A tyrosine on one of the target's strands lay at the heart of this site, with glutamates, isoleucines and a glutamine nearby. The target was a metal-sulfur cluster biosynthetic enzyme from Prolixibacteraceae, and the binder was a nanobody, numbered here sequentially along its chain. All structures and outcomes below were computed, and none has experimental support.

Target: MYNPEMSAMWAYNGTRRITKPEKDQIKMRDINKIKEQISKVMHPAIDCSLVDLGMVQDIELYTDEVLILTFVFPFPNIPIADKLISSVENVVKSQGLEMQYIVRVMKAEEKKNFLKMEKAAWKGGTASCSC

Starting nanobody: DVQLQESGGGSVQAGGSLTLSCTASGLVEDIPLMGWYRQAPGKERELIATIALQGNTKYKDSVQGRFIITRDNTGDNTKSTVTLQMNRLKPEDTAVYYCNTYDRSTKTHTWGQGTRVTVSS

The two are predicted to dock like this:
Amino acid sequence: MYNPEMSAMWAYNGTRRITKPEKDQIKMRDINKIKEQISKVMHPAIDCSLVDLGMVQDIELYTDEVLILTFVFPFPNIPIADKLISSVENVVKSQGLEMQYIVRVMKAEEKKNFLKMEKAAWKGGTASCSC
Amino acid sequence: DVQLQESGGGSVQAGGSLTLSCTASGLVEDIPLMGWYRQAPGKERELIATIALQGNTKYKDSVQGRFIITRDNTGDNTKSTVTLQMNRLKPEDTAVYYCNTYDRSTKTHTWGQGTRVTVSS
Repeated sequence: MYNPEMSAMWAYNGTRRITKPEKDQIKMRDINKIKEQISKVMHPAIDCSLVDLGMVQDIELYTDEVLILTFVFPFPNIPIADKLISSVENVVKSQGLEMQYIVRVMKAEEKKNFLKMEKAAWKGGTASCSC
Repeated sequence: DVQLQESGGGSVQAGGSLTLSCTASGLVEDIPLMGWYRQAPGKERELIATIALQGNTKYKDSVQGRFIITRDNTGDNTKSTVTLQMNRLKPEDTAVYYCNTYDRSTKTHTWGQGTRVTVSS
């Protein structure tokens, strides 16, 4: 095993020195990049993203390790809540963050917009109860 | 503004238990997340547990299964109390423990003054 330490100059890895780069990158996380990834998460039954439906809002960094956001549902206790939460959490974890969240119910204006988009983009919409 | 009052802490032998408490005075809906940090001598402050308004919790791996964070909000929605039950304490848990809240309305953090926990072997 050969190691020409003088030529590697590991203490000079990059212009910013190795003692700072990883911390600085974590602290300087681009929240917009994270928001962009979350915006790609689609509703399972509506051909629309959760963000566009207004079901995910207020995406913020609580710390350099924890993201907090708000799930906004059209009514309390929606049957697919856990599925929606998990789909967003998987994306947040893929970015090296833990996810914390709160839940609220849509305001009247938000629900009106949601229902309009649901009607327009329903993937399997039929009037029959079974299909 | 959110105001914090911490209580609990003290000295215990390894394997013992302690409970820390933190009460945040402020509108509950504006406090989406509360958490506990700790700072051991000569180390950086670290986040060890968080609890959100609906009670969902996250733990750092080093305390998972030993520490339990809970949150109670008053019926008039003016106070939130977070409790950290620390079980099977180890000397490496010796630290100053800080309560933290995030006030969504002001986008600011509020920190407690710190509570000493000493675990002797």

At the start, the binder's L33 in CDR1 and N100, Y102 and H109 in CDR3 gathered around that tyrosine, target Y62. CDR2 lay along target Q100 to V103. Each candidate was made from the baseline, the best design up to that point.

## Candidate 1

Relative to the baseline, Q54->N + N56->R + R104->N was predicted to disfavor complex formation. In CDR2, R56 gained a salt bridge to target E89, but the shorter N54 lost touch with target I102 and V103, bonding to the target's Y101 backbone instead. The pose shifted, and in CDR3, N104 kept no steady contact where arginine had hydrogen-bonded to target T70.

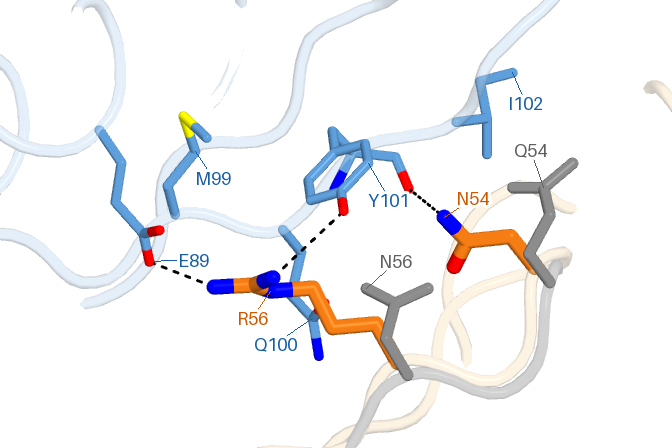
N56->R and Q54->N near target E89 and Y101, with old side chains gray, new ones orange and target residues blue. Dashes in these pictures mark polar contacts in a single prediction; the discussion ignores those that don't recur across predictions.

## Candidate 2

On this prediction, R104->N + K107->R would make binding stronger, and the pair entered the baseline. In a shifted pose, N104 hydrogen-bonded to target T70 and the target's D58 backbone while nestling against target E60 and I68. Nearby in CDR3, R107 preserved lysine's salt bridge to target E60 and added packing. Since N104 had found no partner in candidate 1, its fit apparently depended on its surroundings.

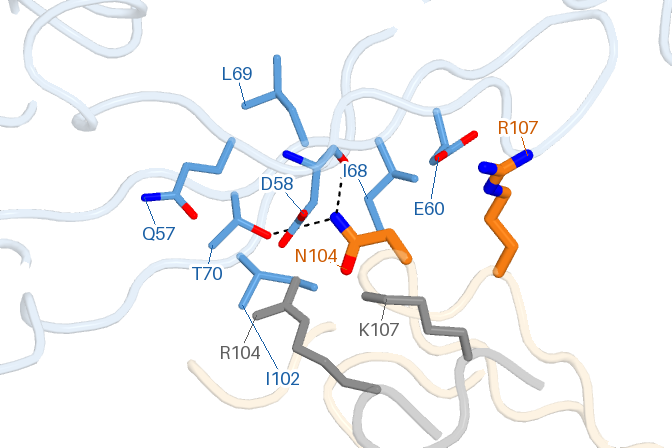
R104->N and K107->R near target D58, E60 and T70.

## Candidate 3

Against the baseline, Y102->L + S105->Y likely lost on predicted binding, and by a wide margin. The Y102 ring had rested on target Y62 and I68, whereas leucine reached only the former. Its CDR3 neighbor Y105 found no lasting partner, and the pose moved.

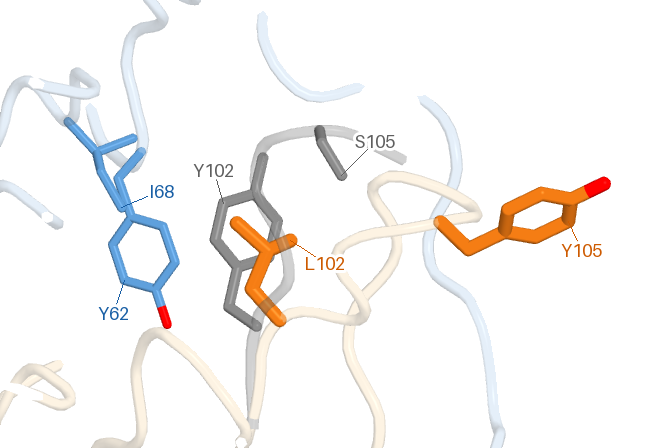
Y102->L and S105->Y, shown with target Y62 and I68.

## Candidate 4

The I51->Y + Y102->G variant's modelled grip was far looser than before, with no reliable pose. Glycine removed the ring that lay on target Y62 and I68, while tyrosine added bulk at a CDR2 position that had only grazed target Q100. Either could have been responsible.

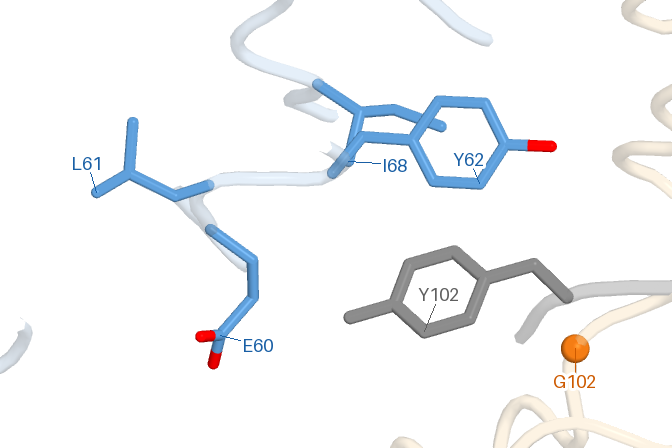
Y102->G beside target Y62 and I68.

## Candidate 5

Q54->D + N56->S seemed to strongly disfavor the complex, and the prediction settled on no convincing arrangement. Both original CDR2 amides had hydrogen-bonded to the target strand carrying Q100 and Y101. Shorter side chains, one bringing negative charge toward a rather acidic site, may have been unable to hold that edge.

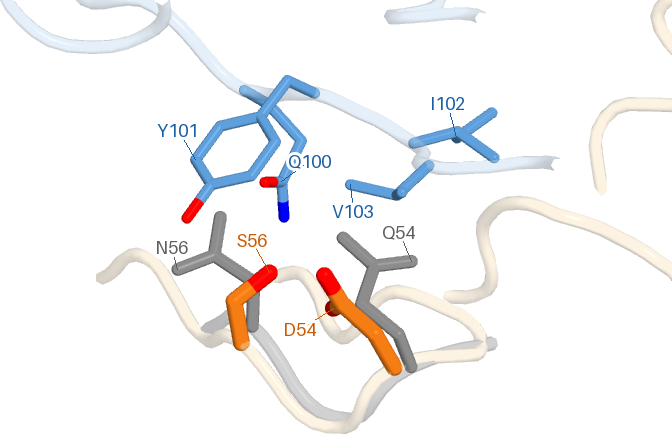
Q54->D and N56->S along target Q100 to V103.

## Candidate 6

Y102->G alone was predicted to make binding much weaker. Glycine scarcely reached target Y62 and left target I68 behind, and in the altered pose the binder's N104 lost its hold on the target's I68 and D58 backbone. The ring probably both covered a hydrophobic patch and steadied CDR3.

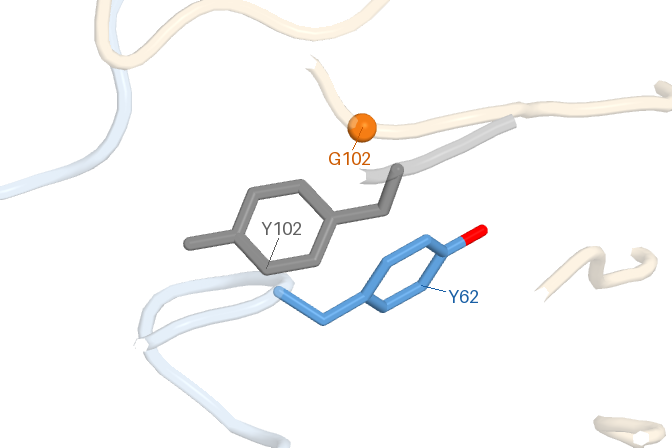
Y102->G next to target Y62.

## Candidate 7

In the modelled comparison, P32->E likely lost to the baseline. Glutamate still leaned on target I102, but the binder's L33 slipped off target I68 and its N104 stopped bonding to target T70. Proline's rigidity may have helped position CDR1, and a charge is an awkward partner for isoleucine.

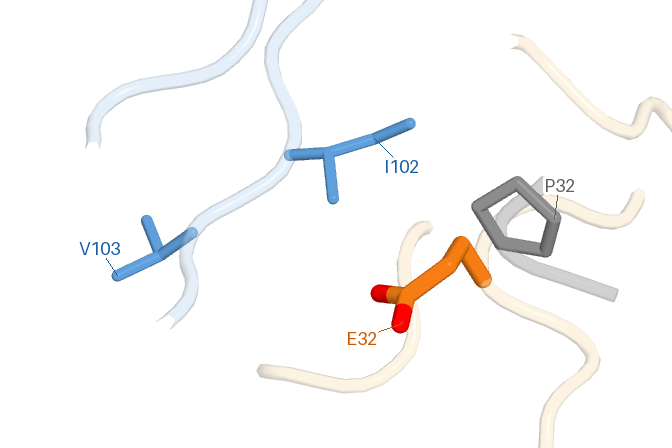
P32->E near target I102 and V103.

## Candidate 8

With D30->S + N56->R + K58->F, the predicted grip tightened, and all three replacements were carried forward. R56 retained the backbone hydrogen bond to target Q100, added one to the target's M99 backbone, and took over the salt bridge to target E89 from K58. F58 settled against target V66 and E98, while position 30 in CDR1 stayed out of contact.

Candidate 1 had placed R56 beside K58. One positive charge and a hydrophobic neighbor may have suited this spot better, though no replacement here was tested alone.

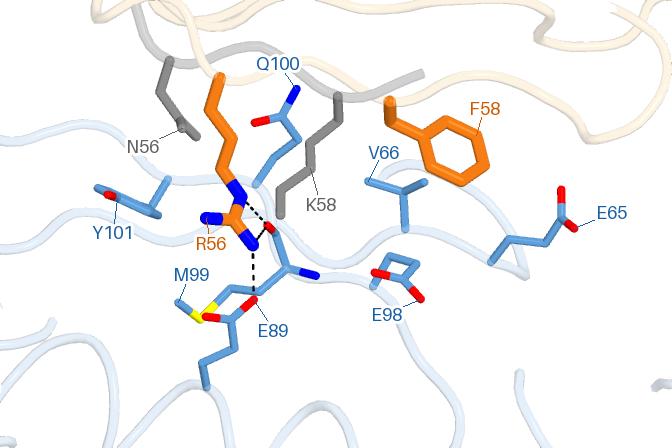
N56->R and K58->F near target V66, E89 and E98.

## Candidate 9

Relative to the new baseline, R56->W + N104->W appeared highly unfavorable to complex formation, yielding no trustworthy pose. Tryptophan could not reproduce the salt bridge from R56 to target E89, and it was probably too bulky for the niche N104 had filled between target D58 and T70.

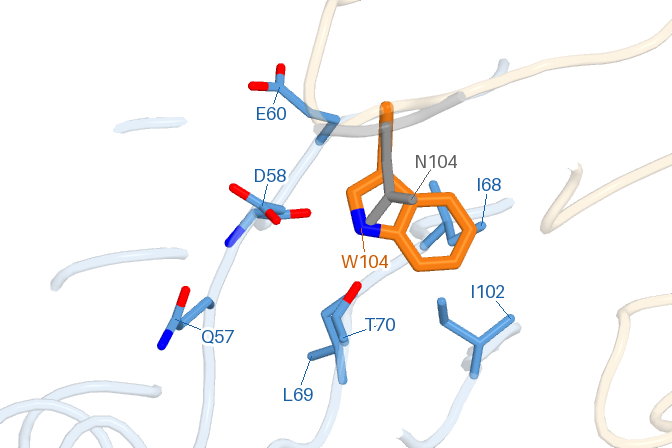
N104->W among target D58, E60, I68 and T70.

## Candidate 10

On this prediction, L53->M + R56->S + S105->G would leave binding about the same, so the baseline stood. S56 gave up the bridge to target E89 but hydrogen-bonded to target Q100 and the target's Y101 backbone. M53 in CDR2 packed on target I102, which leucine had only brushed, and G105 made no steady contact. The bridge thus looked dispensable, at least in this combination.

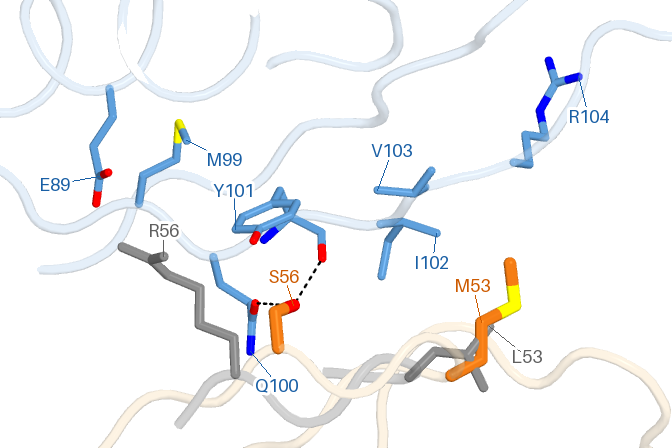
R56->S and L53->M near target E89, Q100, Y101 and I102.

## Candidate 11

N104->R + R107->K, which restored the starting residues, likely lost heavily on predicted binding. Both formed salt bridges, R104 with target D58 and K107 with target E60. However, the hydrogen bonds of N104 and the packing at both positions disappeared, suggesting that a close fit mattered more here than charge pairing.

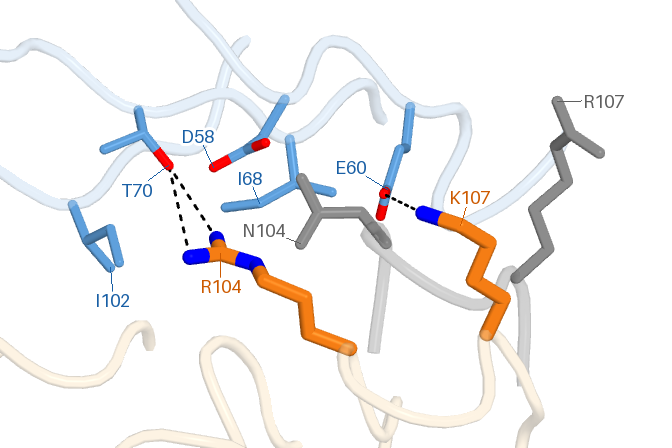
N104->R and R107->K near target D58, E60 and T70.

## Candidate 12

The computed grip of A52->F + F58->W + H109->K was much looser than the baseline's. F52 spread across target I68 and Q100 to I102, where alanine had made only glancing contact, while W58 and K109 kept their predecessors' partners. The binder's R56 lost its backbone bond to target Q100, so the added bulk may have pried CDR2 from the strand.

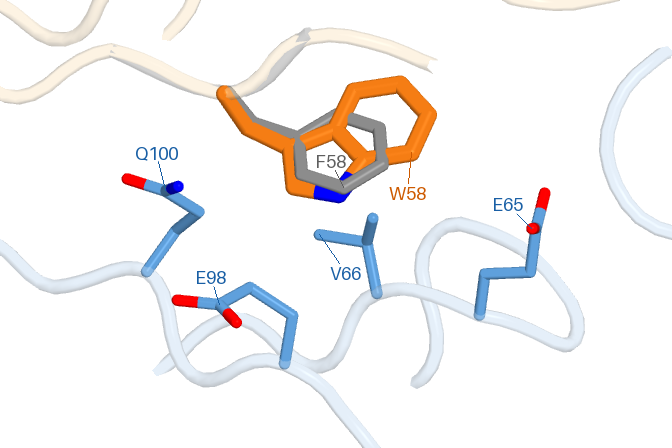
F58->W beside target V66 and E98.

## Candidate 13

T50->S + A52->H + S105->T seemed to weigh heavily against the complex, which could not be modelled with confidence. Serine lacked the methyl group of T50, a residue that had packed on target Y62, and position 105 had been peripheral. Histidine again enlarged position 52, a possible source of crowding that neither candidate isolated.

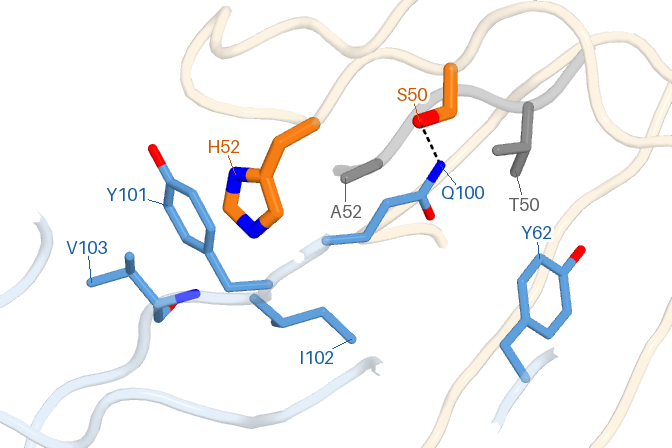
A52->H and T50->S near target Y62 and Q100 to I102.

## Candidate 14

R56->M + N104->Y was expected to weaken binding sharply, and no dependable pose emerged. Methionine removed the charge facing target E89, and tyrosine put a large ring where a compact amide had bonded to target D58 and T70. Because candidate 10 had tolerated losing R56, position 104 was the likelier culprit.

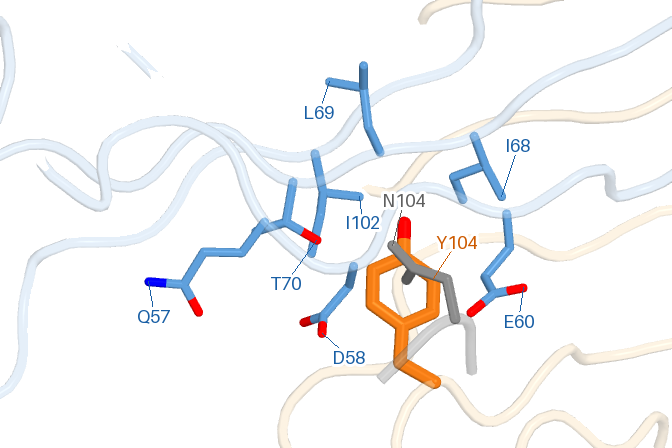
N104->Y among target D58, E60, I68 and T70.

## Candidate 15

Against the baseline, N104->D + S105->P likely lost a great deal of predicted binding. Aspartate matched asparagine in size but lacked its hydrogen-bond donor, and it placed a negative charge close to target D58. The bonds to target D58 and T70 vanished. Proline made the same faint contact as serine, though it may also have constrained the loop.

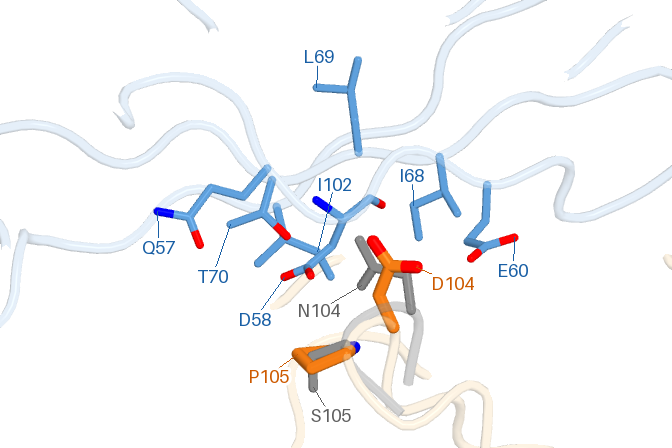
N104->D and S105->P near target D58, E60 and T70.

## Candidate 16

The N104->F variant's predicted grip was far looser than before. The ring packed on target I68 and I102 but could not hydrogen-bond to target D58 or T70. As a lone replacement, it gave the clearest sign that hydrophobic contact could not stand in for the amide.

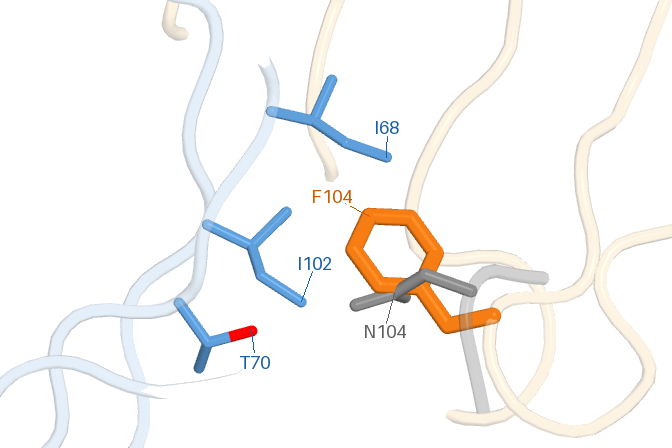
N104->F with target I68, T70 and I102.

## Candidate 17

Relative to the baseline, V28->I appeared to favor complex formation in the model, and it was kept. Neither residue at this CDR1 position touched the target consistently, so the contacts did not explain the gain.

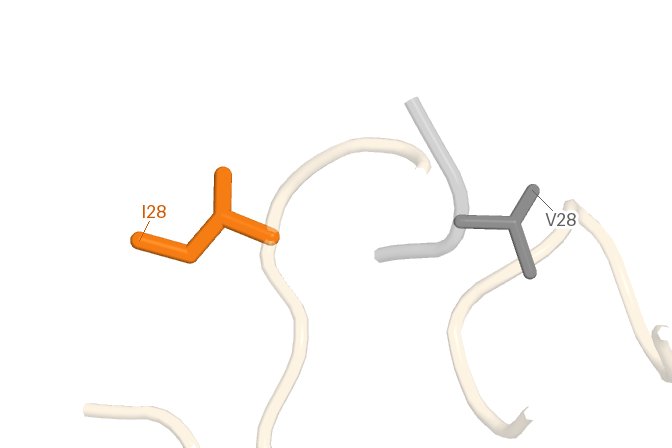
V28->I, with no target residue close enough to be drawn.

## Candidate 18

On this prediction, L33->Y + R107->F would make binding weaker. Y33 reached target Y101 and bonded to the target's I102 backbone, but left target Y62, as did the packing from the binder's Y37 and T50. F107 still lay against target E60 without the salt bridge. Either loss could have outweighed the new contacts.

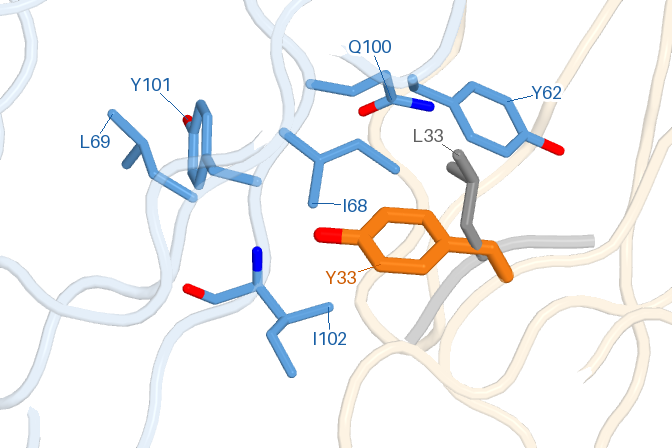
L33->Y near target Y62, I68 and Q100 to I102.

## What the predictions favor

The best design was candidate 17, carrying V28->I + D30->S + N56->R + K58->F + R104->N + K107->R. Its interface was modelled confidently, and it was predicted to bind far better than the starting nanobody.

Final nanobody: DVQLQESGGGSVQAGGSLTLSCTASGLIESIPLMGWYRQAPGKERELIATIALQGRTFYKDSVQGRFIITRDNTGDNTKSTVTLQMNRLKPEDTAVYYCNTYDNSTRTHTWGQGTRVTVSS

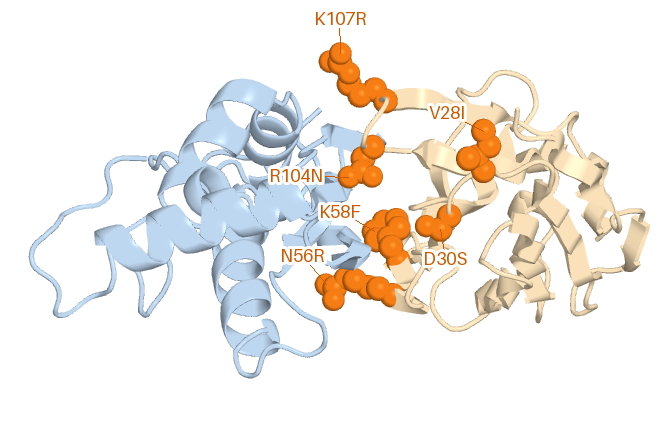
The whole final complex, with the target pale blue, the binder pale orange and side chains that differ from the start as orange spheres.

The predictions favor a binder that surrounds target Y62 and covers target I68. Here that meant an aromatic ring at binder position 102, supported by L33, T50, N100, H109 and the framework's Y37 and L47. Beside it, they favor a small, neutral amide at 104 to bond with the target's T70 and D58 backbone, and a positive residue at 107, arginine in the best design, facing target E60.

Along target Q100 to V103, they favor hydrogen bonding from CDR2, with glutamine at 54 and a polar residue at 56. Arginine there also reached target E89, while phenylalanine at 58 covered target V66.

The changes to avoid are shrinking Y102, putting an aromatic or charged residue at 104, and replacing P32 with an acid. Bulk at 52 is suspect too, although it was only tried alongside other replacements.